# A minibinder on the helical surface of a Pseudomonas aldehyde-activating protein

The surface covered by the binder lay toward the C-terminal end of an aldehyde-activating protein from Pseudomonas. It consisted of largely nonpolar helical faces and a connecting loop, with arginines among the exposed side chains. The binder was a 93-residue miniprotein. All structures and binding outcomes here were computed from models, not measured.

Target sequence: MSDFVTQKSVKARKQHDCSECKGFIPTGERYMLISGASEGQGFSFKRCGACHHAFVWLDMTLRLGPYGMPPDEGIEFGALRAELAEYACESRFTDPEPLKHLHGMAERYTAAQNTKEAQ

Starting binder: DIIEEAREILKNFQRFLRVMEIFYPDRGDKREQYEEYKDLARRMFDRLKRRATNPEEIARLDRLEREFEGALEKMERNGFAAVERELERLVRQ

The two are predicted to dock like this:
């Protein structure tokens, strides 16, 4: 079976966990469903709307910068947090945008963990 | 104003440190990581000092650098919560 990846914006029929920030995707919210097969293994990956926004921003920023990312490369699924952190360090903290995204991810993560511990 | 620029960068750095502690609370060897943070700070302040126009600006940057580096050392030993108010005071003056 050949490797393939598909991405779709879908509406959550139940609560899910975001694969990037580990925050909740509530019922009724749209999220990005990434699915496919790689080396004979099927996979599924869900990105909440806020993490998708951060992903698009970072992907565009890396491609349009002076040392731009090549068109055949991209941010790996599950790597958003690490890539945002790397960009913040490489820009020597002069750009506040990656920190806004990271902070939002941390807030959603913390809220989800607090809810799980209360249960 | 180069001092205000330094404070804005430290504000971003502070937010970064907070986020990293939330996501990676159980790091095994913090020494290497905090040496990297101190090196990033030193390089940042060196760049700002090269743009300084007078000795008073350099002295103020040196003071900020020493205070921030001291806060990083406390954070390494005691965590972000122990230095949170100190860091906020540094970036707000």
């Amino acid at each position: 079976m050949s490797d393939f990846v598909t991405q779709k914006s879908v509406k959550a029929r139940k609560q899910h966990d975001c694969s990037e920030c580990k925050g909740f995707i509530p019922t009724g919210e749209r999220y990005m469903l990434i699915s496919g097969a790689s080396e004979g293994q099927g996979f599924s990956f869900k990105r909440c709307g806020a993490c998708h926004h951060a992903f698009v921003w970072l992907d565009m920023t890396l491609r349009l910068g002076p040392y731009g990312m090549p068109p055949d490369e991209g941010i790996e699924f599950g790597a958003l947090r690490a890539e945002l952190a790397e960009y913040a360090c490489e820009s020597r903290f002069t750009d506040p945008e990656p920190l806004k995204h990271l902070h939002g991810m941390a807030e959603r993560y913390t809220a989800a963990q607090n809810t799980k511990e209360a249960q | 104003d180069i001092i205000e620029e330094a404070r804005e960068i430290l504000k971003n750095f502070q937010r970064f440190l907070r986020v990293m502690e939330i996501f990676y609370p159980d790091r095994g060897d913090k020494r290497e990581q905090y040496e990297e943070y101190k090196d990033l700070a030193r390089r940042m302040f060196d760049r700002l000092k090269r743009r300084a126009t007078n000795p008073e600006e350099i002295a103020r940057l040196d003071r900020l650098e020493r205070e921030f580096e001291g806060a990083l050392e406390k954070m390494e030993r005691n965590g972000f919560a122990a230095v949170e108010r100190e860091l906020e005071r540094l970036v707000r003056q």

In the starting model, the binder's first helix ran along this surface. Its Ile9, Asn12, Phe13 and Phe16 gathered around the target's loop residue Phe93, while its Val19, Ile22 and Phe23 met the target helix bearing Leu102, Met105, Ala106 and Tyr109. The binder's second helix contributed Leu40 and placed Arg43 and Arg47 near the target's Arg92.

Each round made substitutions in the baseline, the best design up to that point, and was judged against it.

## Round 1: p.Tyr24Leu/p.Arg47Asn

With p.Tyr24Leu/p.Arg47Asn, predicted affinity fell sharply. The binder's loop residue Tyr24 had rested against the target's Arg81, and its Arg47 had been close to the like-charged target Arg92. The variant could not be placed reliably on the target. Losing an aromatic ring beside an arginine may have outweighed any relief of repulsion, but the substitutions were not tested separately. Neither was kept.

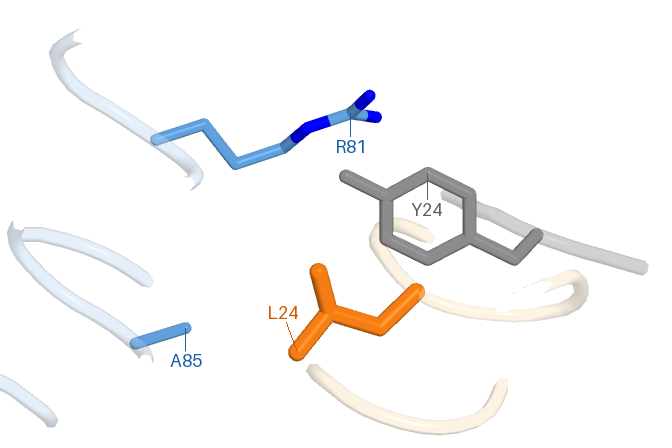
The p.Tyr24Leu substitution near target Arg81 and Ala85, with the old side chain in gray, the new one in orange and target residues in blue. Dashes in these pictures mark polar contacts in a single prediction; the description keeps to bonds found in a majority of the models.

## Round 2: p.Phe13Asn/p.Ile22Gly

The p.Phe13Asn/p.Ile22Gly variant was expected to be a much weaker binder. In the first helix, Phe13 had touched the target's Phe93, and Ile22 its Ala106 and Tyr109. Asparagine is small and polar, while glycine has no side chain and tends to destabilize helices. Either could explain why no dependable complex emerged, and the baseline stood.

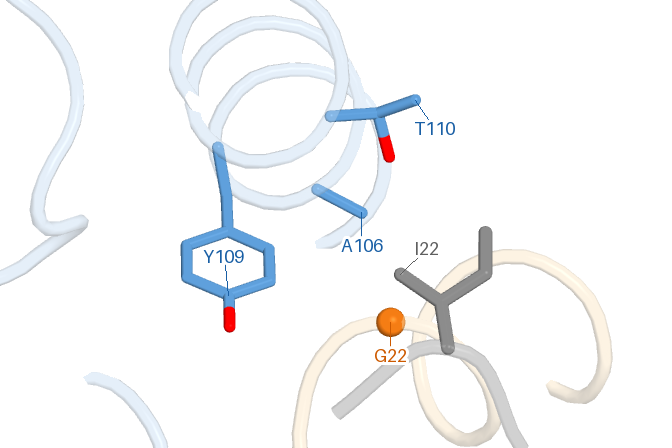
The p.Ile22Gly site beside target Ala106, Tyr109 and Thr110.

## Round 3: p.Met44Ile

Predicted affinity rose with p.Met44Ile. Met44, in the binder's second helix, had made no consistent contact with the target, whereas isoleucine settled against the target's Arg92. Despite its charged tip, arginine has a hydrocarbon stem, which a compact, branched side chain may cover well. Binder Arg15 also gained contact with target Leu99, and binder Met20 with target Ala85, suggesting a closer overall fit. This variant became the baseline.

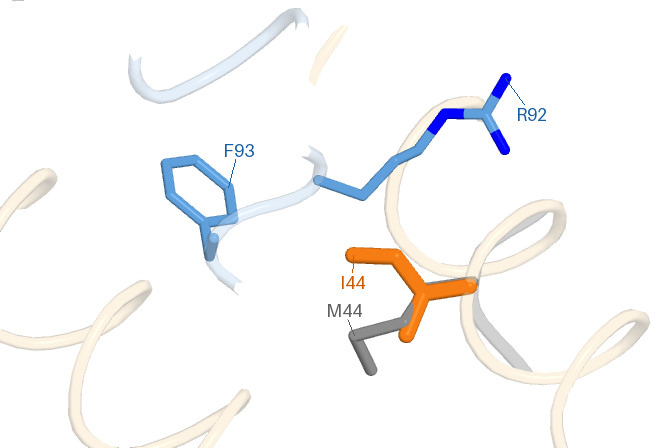
The p.Met44Ile substitution beside target Arg92 and Phe93.

## Round 4: p.Phe13His/p.Ile44Ser

Combining p.Phe13His/p.Ile44Ser brought a steep fall in predicted affinity. Binder Phe13 and Ile44 had covered the target's neighboring Phe93 and Arg92, respectively; with histidine and serine, the binding arrangement became uncertain. Both replacements were more polar and probably left this loop with a poorer nonpolar partner, though their separate effects were unknown. The pair was discarded.

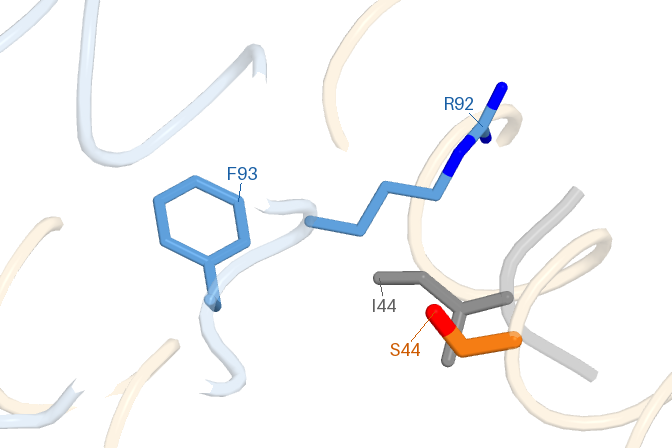
The p.Ile44Ser substitution with target Arg92 and Phe93.

## Round 5: p.Asn12Asp/p.Phe13Trp

The substitutions p.Asn12Asp/p.Phe13Trp were expected to give a far weaker binder. Binder Asn12 had formed a hydrogen bond with the backbone of target Phe93 and touched target Pro96 and Leu99. Aspartate lacks the amide's hydrogen-bond donor and adds a charge, while tryptophan may have been too bulky for the space Phe13 occupied against Phe93. With no trustworthy model of the complex, these remained conjectures, and the baseline was unchanged.

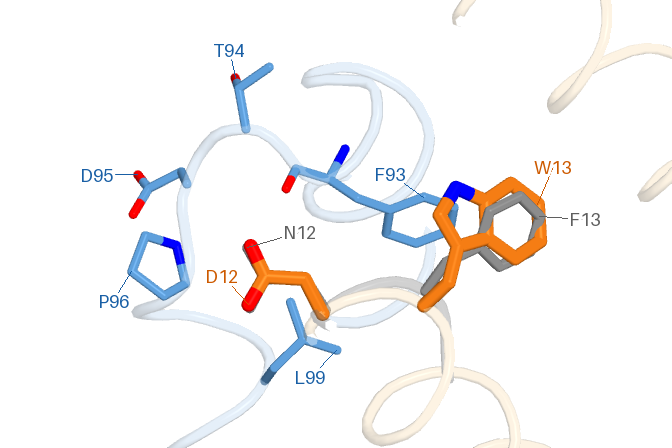
The p.Asn12Asp/p.Phe13Trp variant laid onto the earlier design's pose, near target Phe93, Asp95, Pro96 and Leu99.

## Round 6: p.Arg15Ile/p.Phe16Leu

For p.Arg15Ile/p.Phe16Leu, predicted affinity fell a long way. Binder Ile15 touched target Leu99, as arginine had. Phe16 had spanned the target's Ala85, Cys89, Phe93 and Leu99, but leucine reached only Ala85 and Phe93. Binder Asn12 also lost target Pro96 and binder Met20 lost target Ala85, although binder Ile44 gained target Phe93. Underfilling of the space around position 16 was a plausible cause, and the pair was dropped.

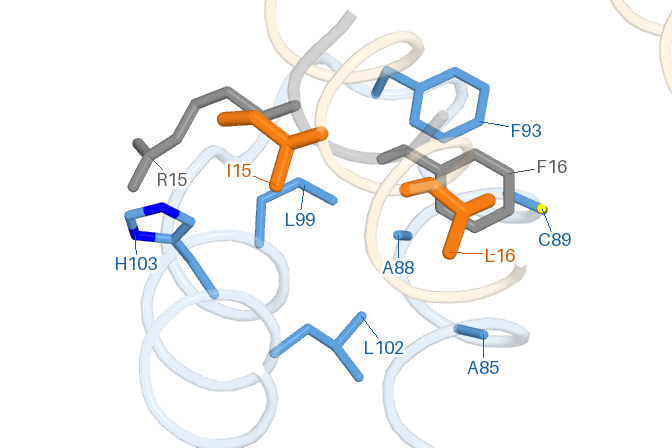
The p.Arg15Ile/p.Phe16Leu substitutions among target Ala85, Cys89, Phe93 and Leu99.

## Round 7: p.Ile22Thr

On its own, p.Ile22Thr caused a large fall in predicted affinity. Binder Ile22 had lain against target Ala106 and Tyr109, and the threonine variant found no well-defined position on the target. Threonine retains the branching but is shorter and carries a hydroxyl. Consistent with the earlier glycine variant, the site appeared to need nonpolar bulk, and Ile22 stayed.

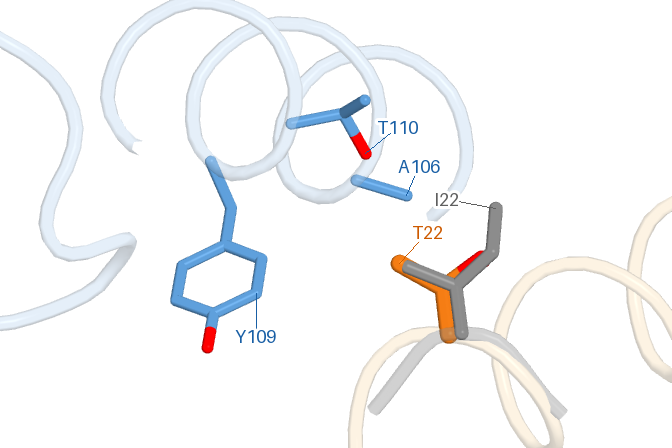
The p.Ile22Thr substitution facing target Ala106, Tyr109 and Thr110.

## Round 8: p.Arg15Ile/p.Glu35Arg

The p.Arg15Ile/p.Glu35Arg variant was expected to be a stronger binder. Binder position 15 kept its contact with target Leu99, now through a wholly nonpolar side chain that might suit leucine better. Position 35, in the second helix, had no lasting target contact as either glutamate or arginine. The contacts therefore did not establish which substitution helped, and both entered the baseline. The presence of Ile15 here made p.Phe16Leu the likelier cause of the loss in round 6.

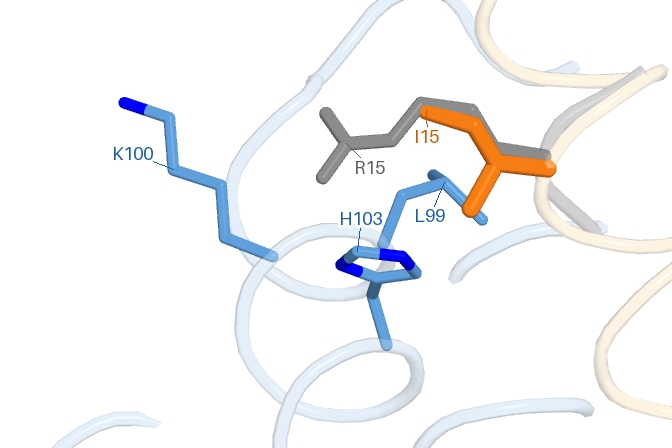
The p.Arg15Ile substitution near target Leu99, Lys100 and His103.

## Round 9: p.Arg43Gln

Predicted affinity held about level with p.Arg43Gln. Binder Arg43 had put a positive charge near target Arg92, and neutral glutamine made a hydrogen bond to that residue instead. The exchange looked favorable, but water may compete for such a bond and screen the original repulsion. Arg43 was retained.

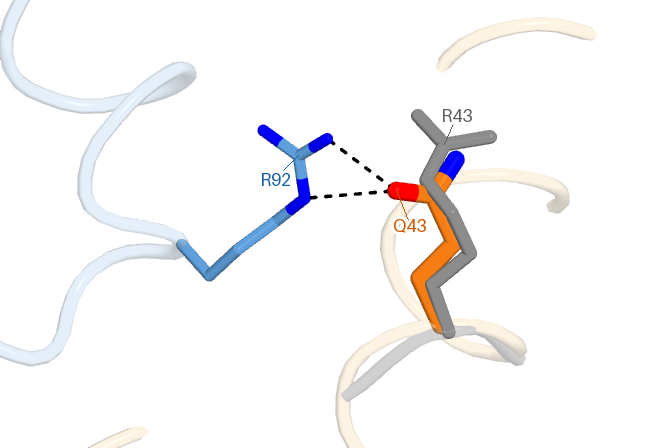
The p.Arg43Gln substitution opposite target Arg92.

## Round 10: p.Phe13Val/p.Arg43His

With p.Phe13Val/p.Arg43His, the design was expected to be a weaker binder. Binder Val13 still touched target Phe93, and His43 replaced the like-charge pairing with packing and a hydrogen bond to target Arg92. Binder Tyr24 gained a hydrogen bond to target Arg81. However, binder Ile9 lost target Phe93, and binder Leu40 lost target Cys89 and Arg92. Looser packing around the loop may have outweighed the new bonds, though neither substitution could be singled out. The baseline stayed in place.

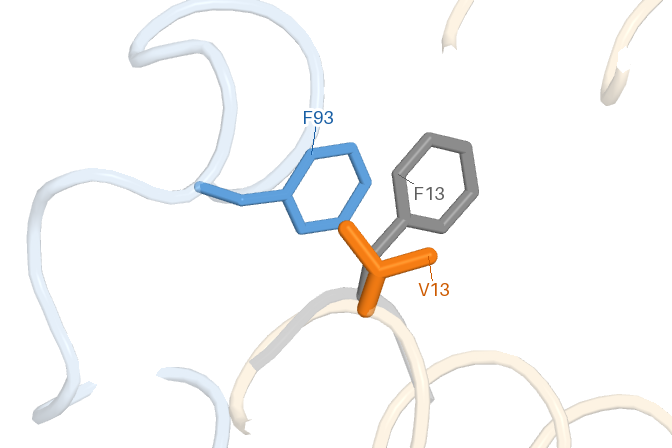
The p.Phe13Val substitution against target Phe93.

## Round 11: p.Phe13Arg/p.Ile22Gly

A large fall in predicted affinity followed p.Phe13Arg/p.Ile22Gly. Arginine introduced a charge where binder Phe13 had met target Phe93, and glycine again removed the side chain facing target Ala106 and Tyr109. Modeling produced no convincing complex. Since even threonine had been poorly tolerated at position 22, glycine alone might account for the result. Neither substitution was carried forward.

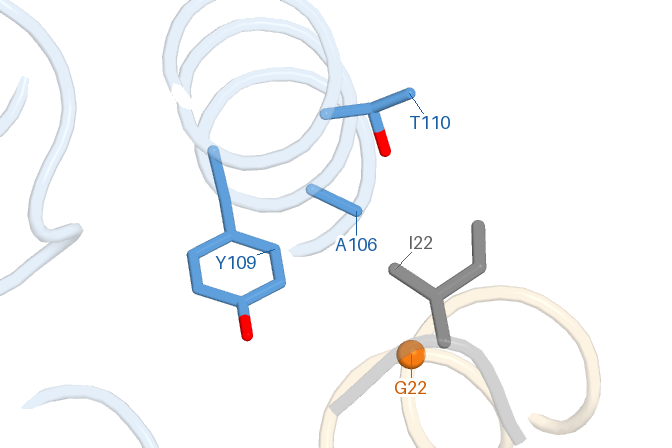
The p.Ile22Gly site, with the variant laid onto the earlier design's pose beside target Ala106, Tyr109 and Thr110.

## Round 12: p.Phe16Asn

The single substitution p.Phe16Asn was expected to make a much weaker binder. The binder's ring had bridged target Ala85, Cys89, Phe93 and Leu99; without it, the binder's placement was unresolved. A small polar amide would be a poor match for those nonpolar surroundings. Together with the leucine variant, this suggested that size and shape mattered as well as hydrophobicity, and Phe16 remained.

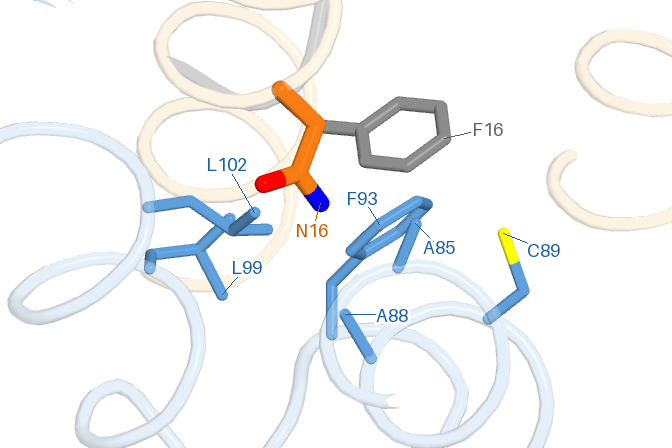
The p.Phe16Asn variant laid onto the earlier design's pose among target Ala85, Cys89, Phe93 and Leu99.

## Round 13: p.Val19Ala

After p.Val19Ala, predicted affinity was essentially unchanged. Binder Val19 had sat against target Leu102 and Ala106, which alanine only grazed. Binder Phe16 lost contact with target Leu99, while binder Arg18 gained a salt bridge to target Glu107. That bridge may have offset the loss, or valine's packing may have contributed little. The baseline kept valine.

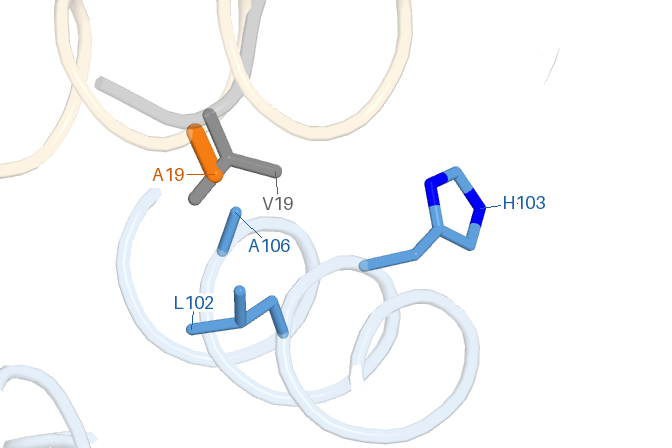
The p.Val19Ala substitution near target Leu102, His103 and Ala106.

## Round 14: p.Val19Thr

The p.Val19Thr variant was expected to bind about as well as the baseline. Threonine, similar in shape to valine, preserved the contacts with target Leu102 and Ala106, although binder Phe16 again lost target Leu99. Position 19 thus seemed to tolerate both a smaller side chain and a hydroxyl. The substitution was not adopted.

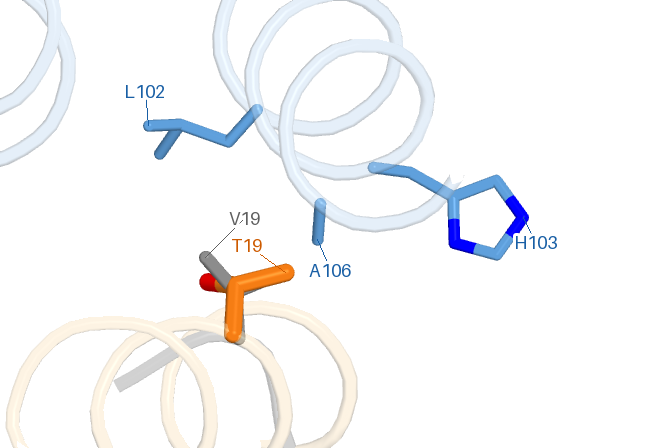
The p.Val19Thr substitution beside target Leu102, His103 and Ala106.

## Round 15: p.Arg43Ser

No appreciable shift in predicted affinity came from p.Arg43Ser. Like glutamine, serine exchanged the binder's positive charge near target Arg92 for a hydrogen bond to it. The similar outcomes with side chains of different lengths suggested that this polar interaction offered little net benefit. The baseline was left as it was.

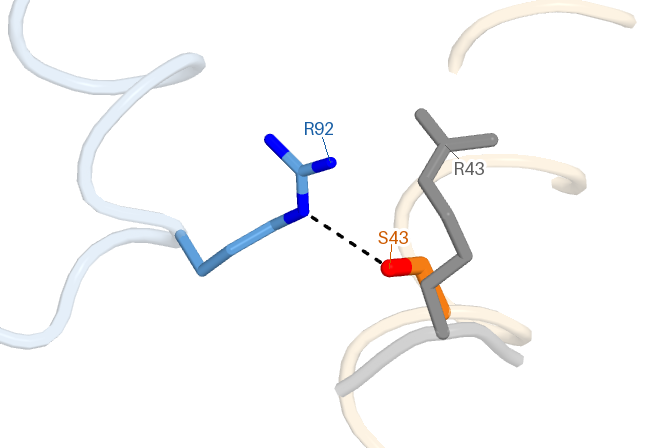
The p.Arg43Ser substitution next to target Arg92.

## Round 16: p.Phe23Gln

Predicted affinity fell steeply with p.Phe23Gln. Binder Phe23 had contacted the target's Arg81, Met105, Ala106 and Tyr109. Glutamine kept the others but lost Met105, and farther along the helix binder Ile9 lost target Phe93. A flexible polar side chain could evidently reach much of the same surface, but probably could not fill it as the flat nonpolar ring had. Phe23 was kept.

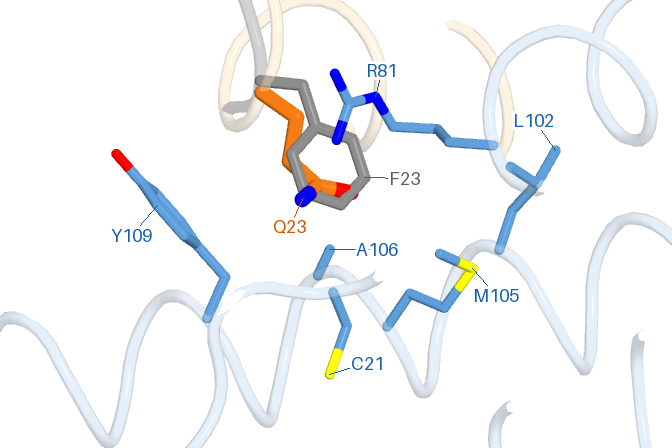
The p.Phe23Gln substitution among target Arg81, Met105, Ala106 and Tyr109.

## The resulting design

The best design came from round 8 and carried p.Arg15Ile/p.Glu35Arg/p.Met44Ile. It was expected to be a far stronger binder than the starting design, and its interface was modeled with confidence.

Final binder: DIIEEAREILKNFQIFLRVMEIFYPDRGDKREQYREYKDLARRIFDRLKRRATNPEEIARLDRLEREFEGALEKMERNGFAAVERELERLVRQ

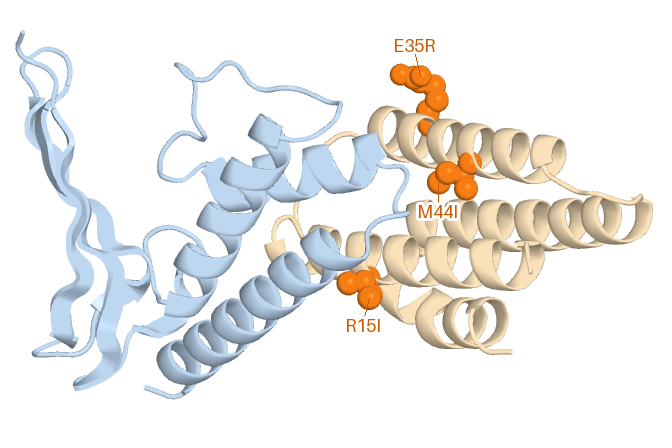
The whole final complex, with the target in pale blue, the binder in pale orange and the side chains that differ from the start as orange spheres.

## What this target wants from a binder

The predictions favored a helix presenting well-fitted nonpolar side chains along the target's surface. The clearest preferences were binder Phe16 against target Ala85, Cys89, Phe93 and Leu99; binder Ile22 against target Ala106 and Tyr109; and binder Phe23 against target Arg81, Met105, Ala106 and Tyr109. Smaller or more polar replacements at these positions were the changes to avoid.

Around the target's loop, the models favored binder Ile44 against Arg92. They also supported keeping binder Asn12, with its backbone hydrogen bond, and binder Phe13 against target Phe93, although those positions and Tyr24 were changed only in combinations. Binder Ile15 and Arg35 were favored as a pair.

Binder position 19 tolerated alanine or threonine, and position 43 tolerated glutamine or serine. Added hydrogen bonds to target Arg92 brought no clear predicted gain, so the predictions gave priority to preserving close nonpolar packing.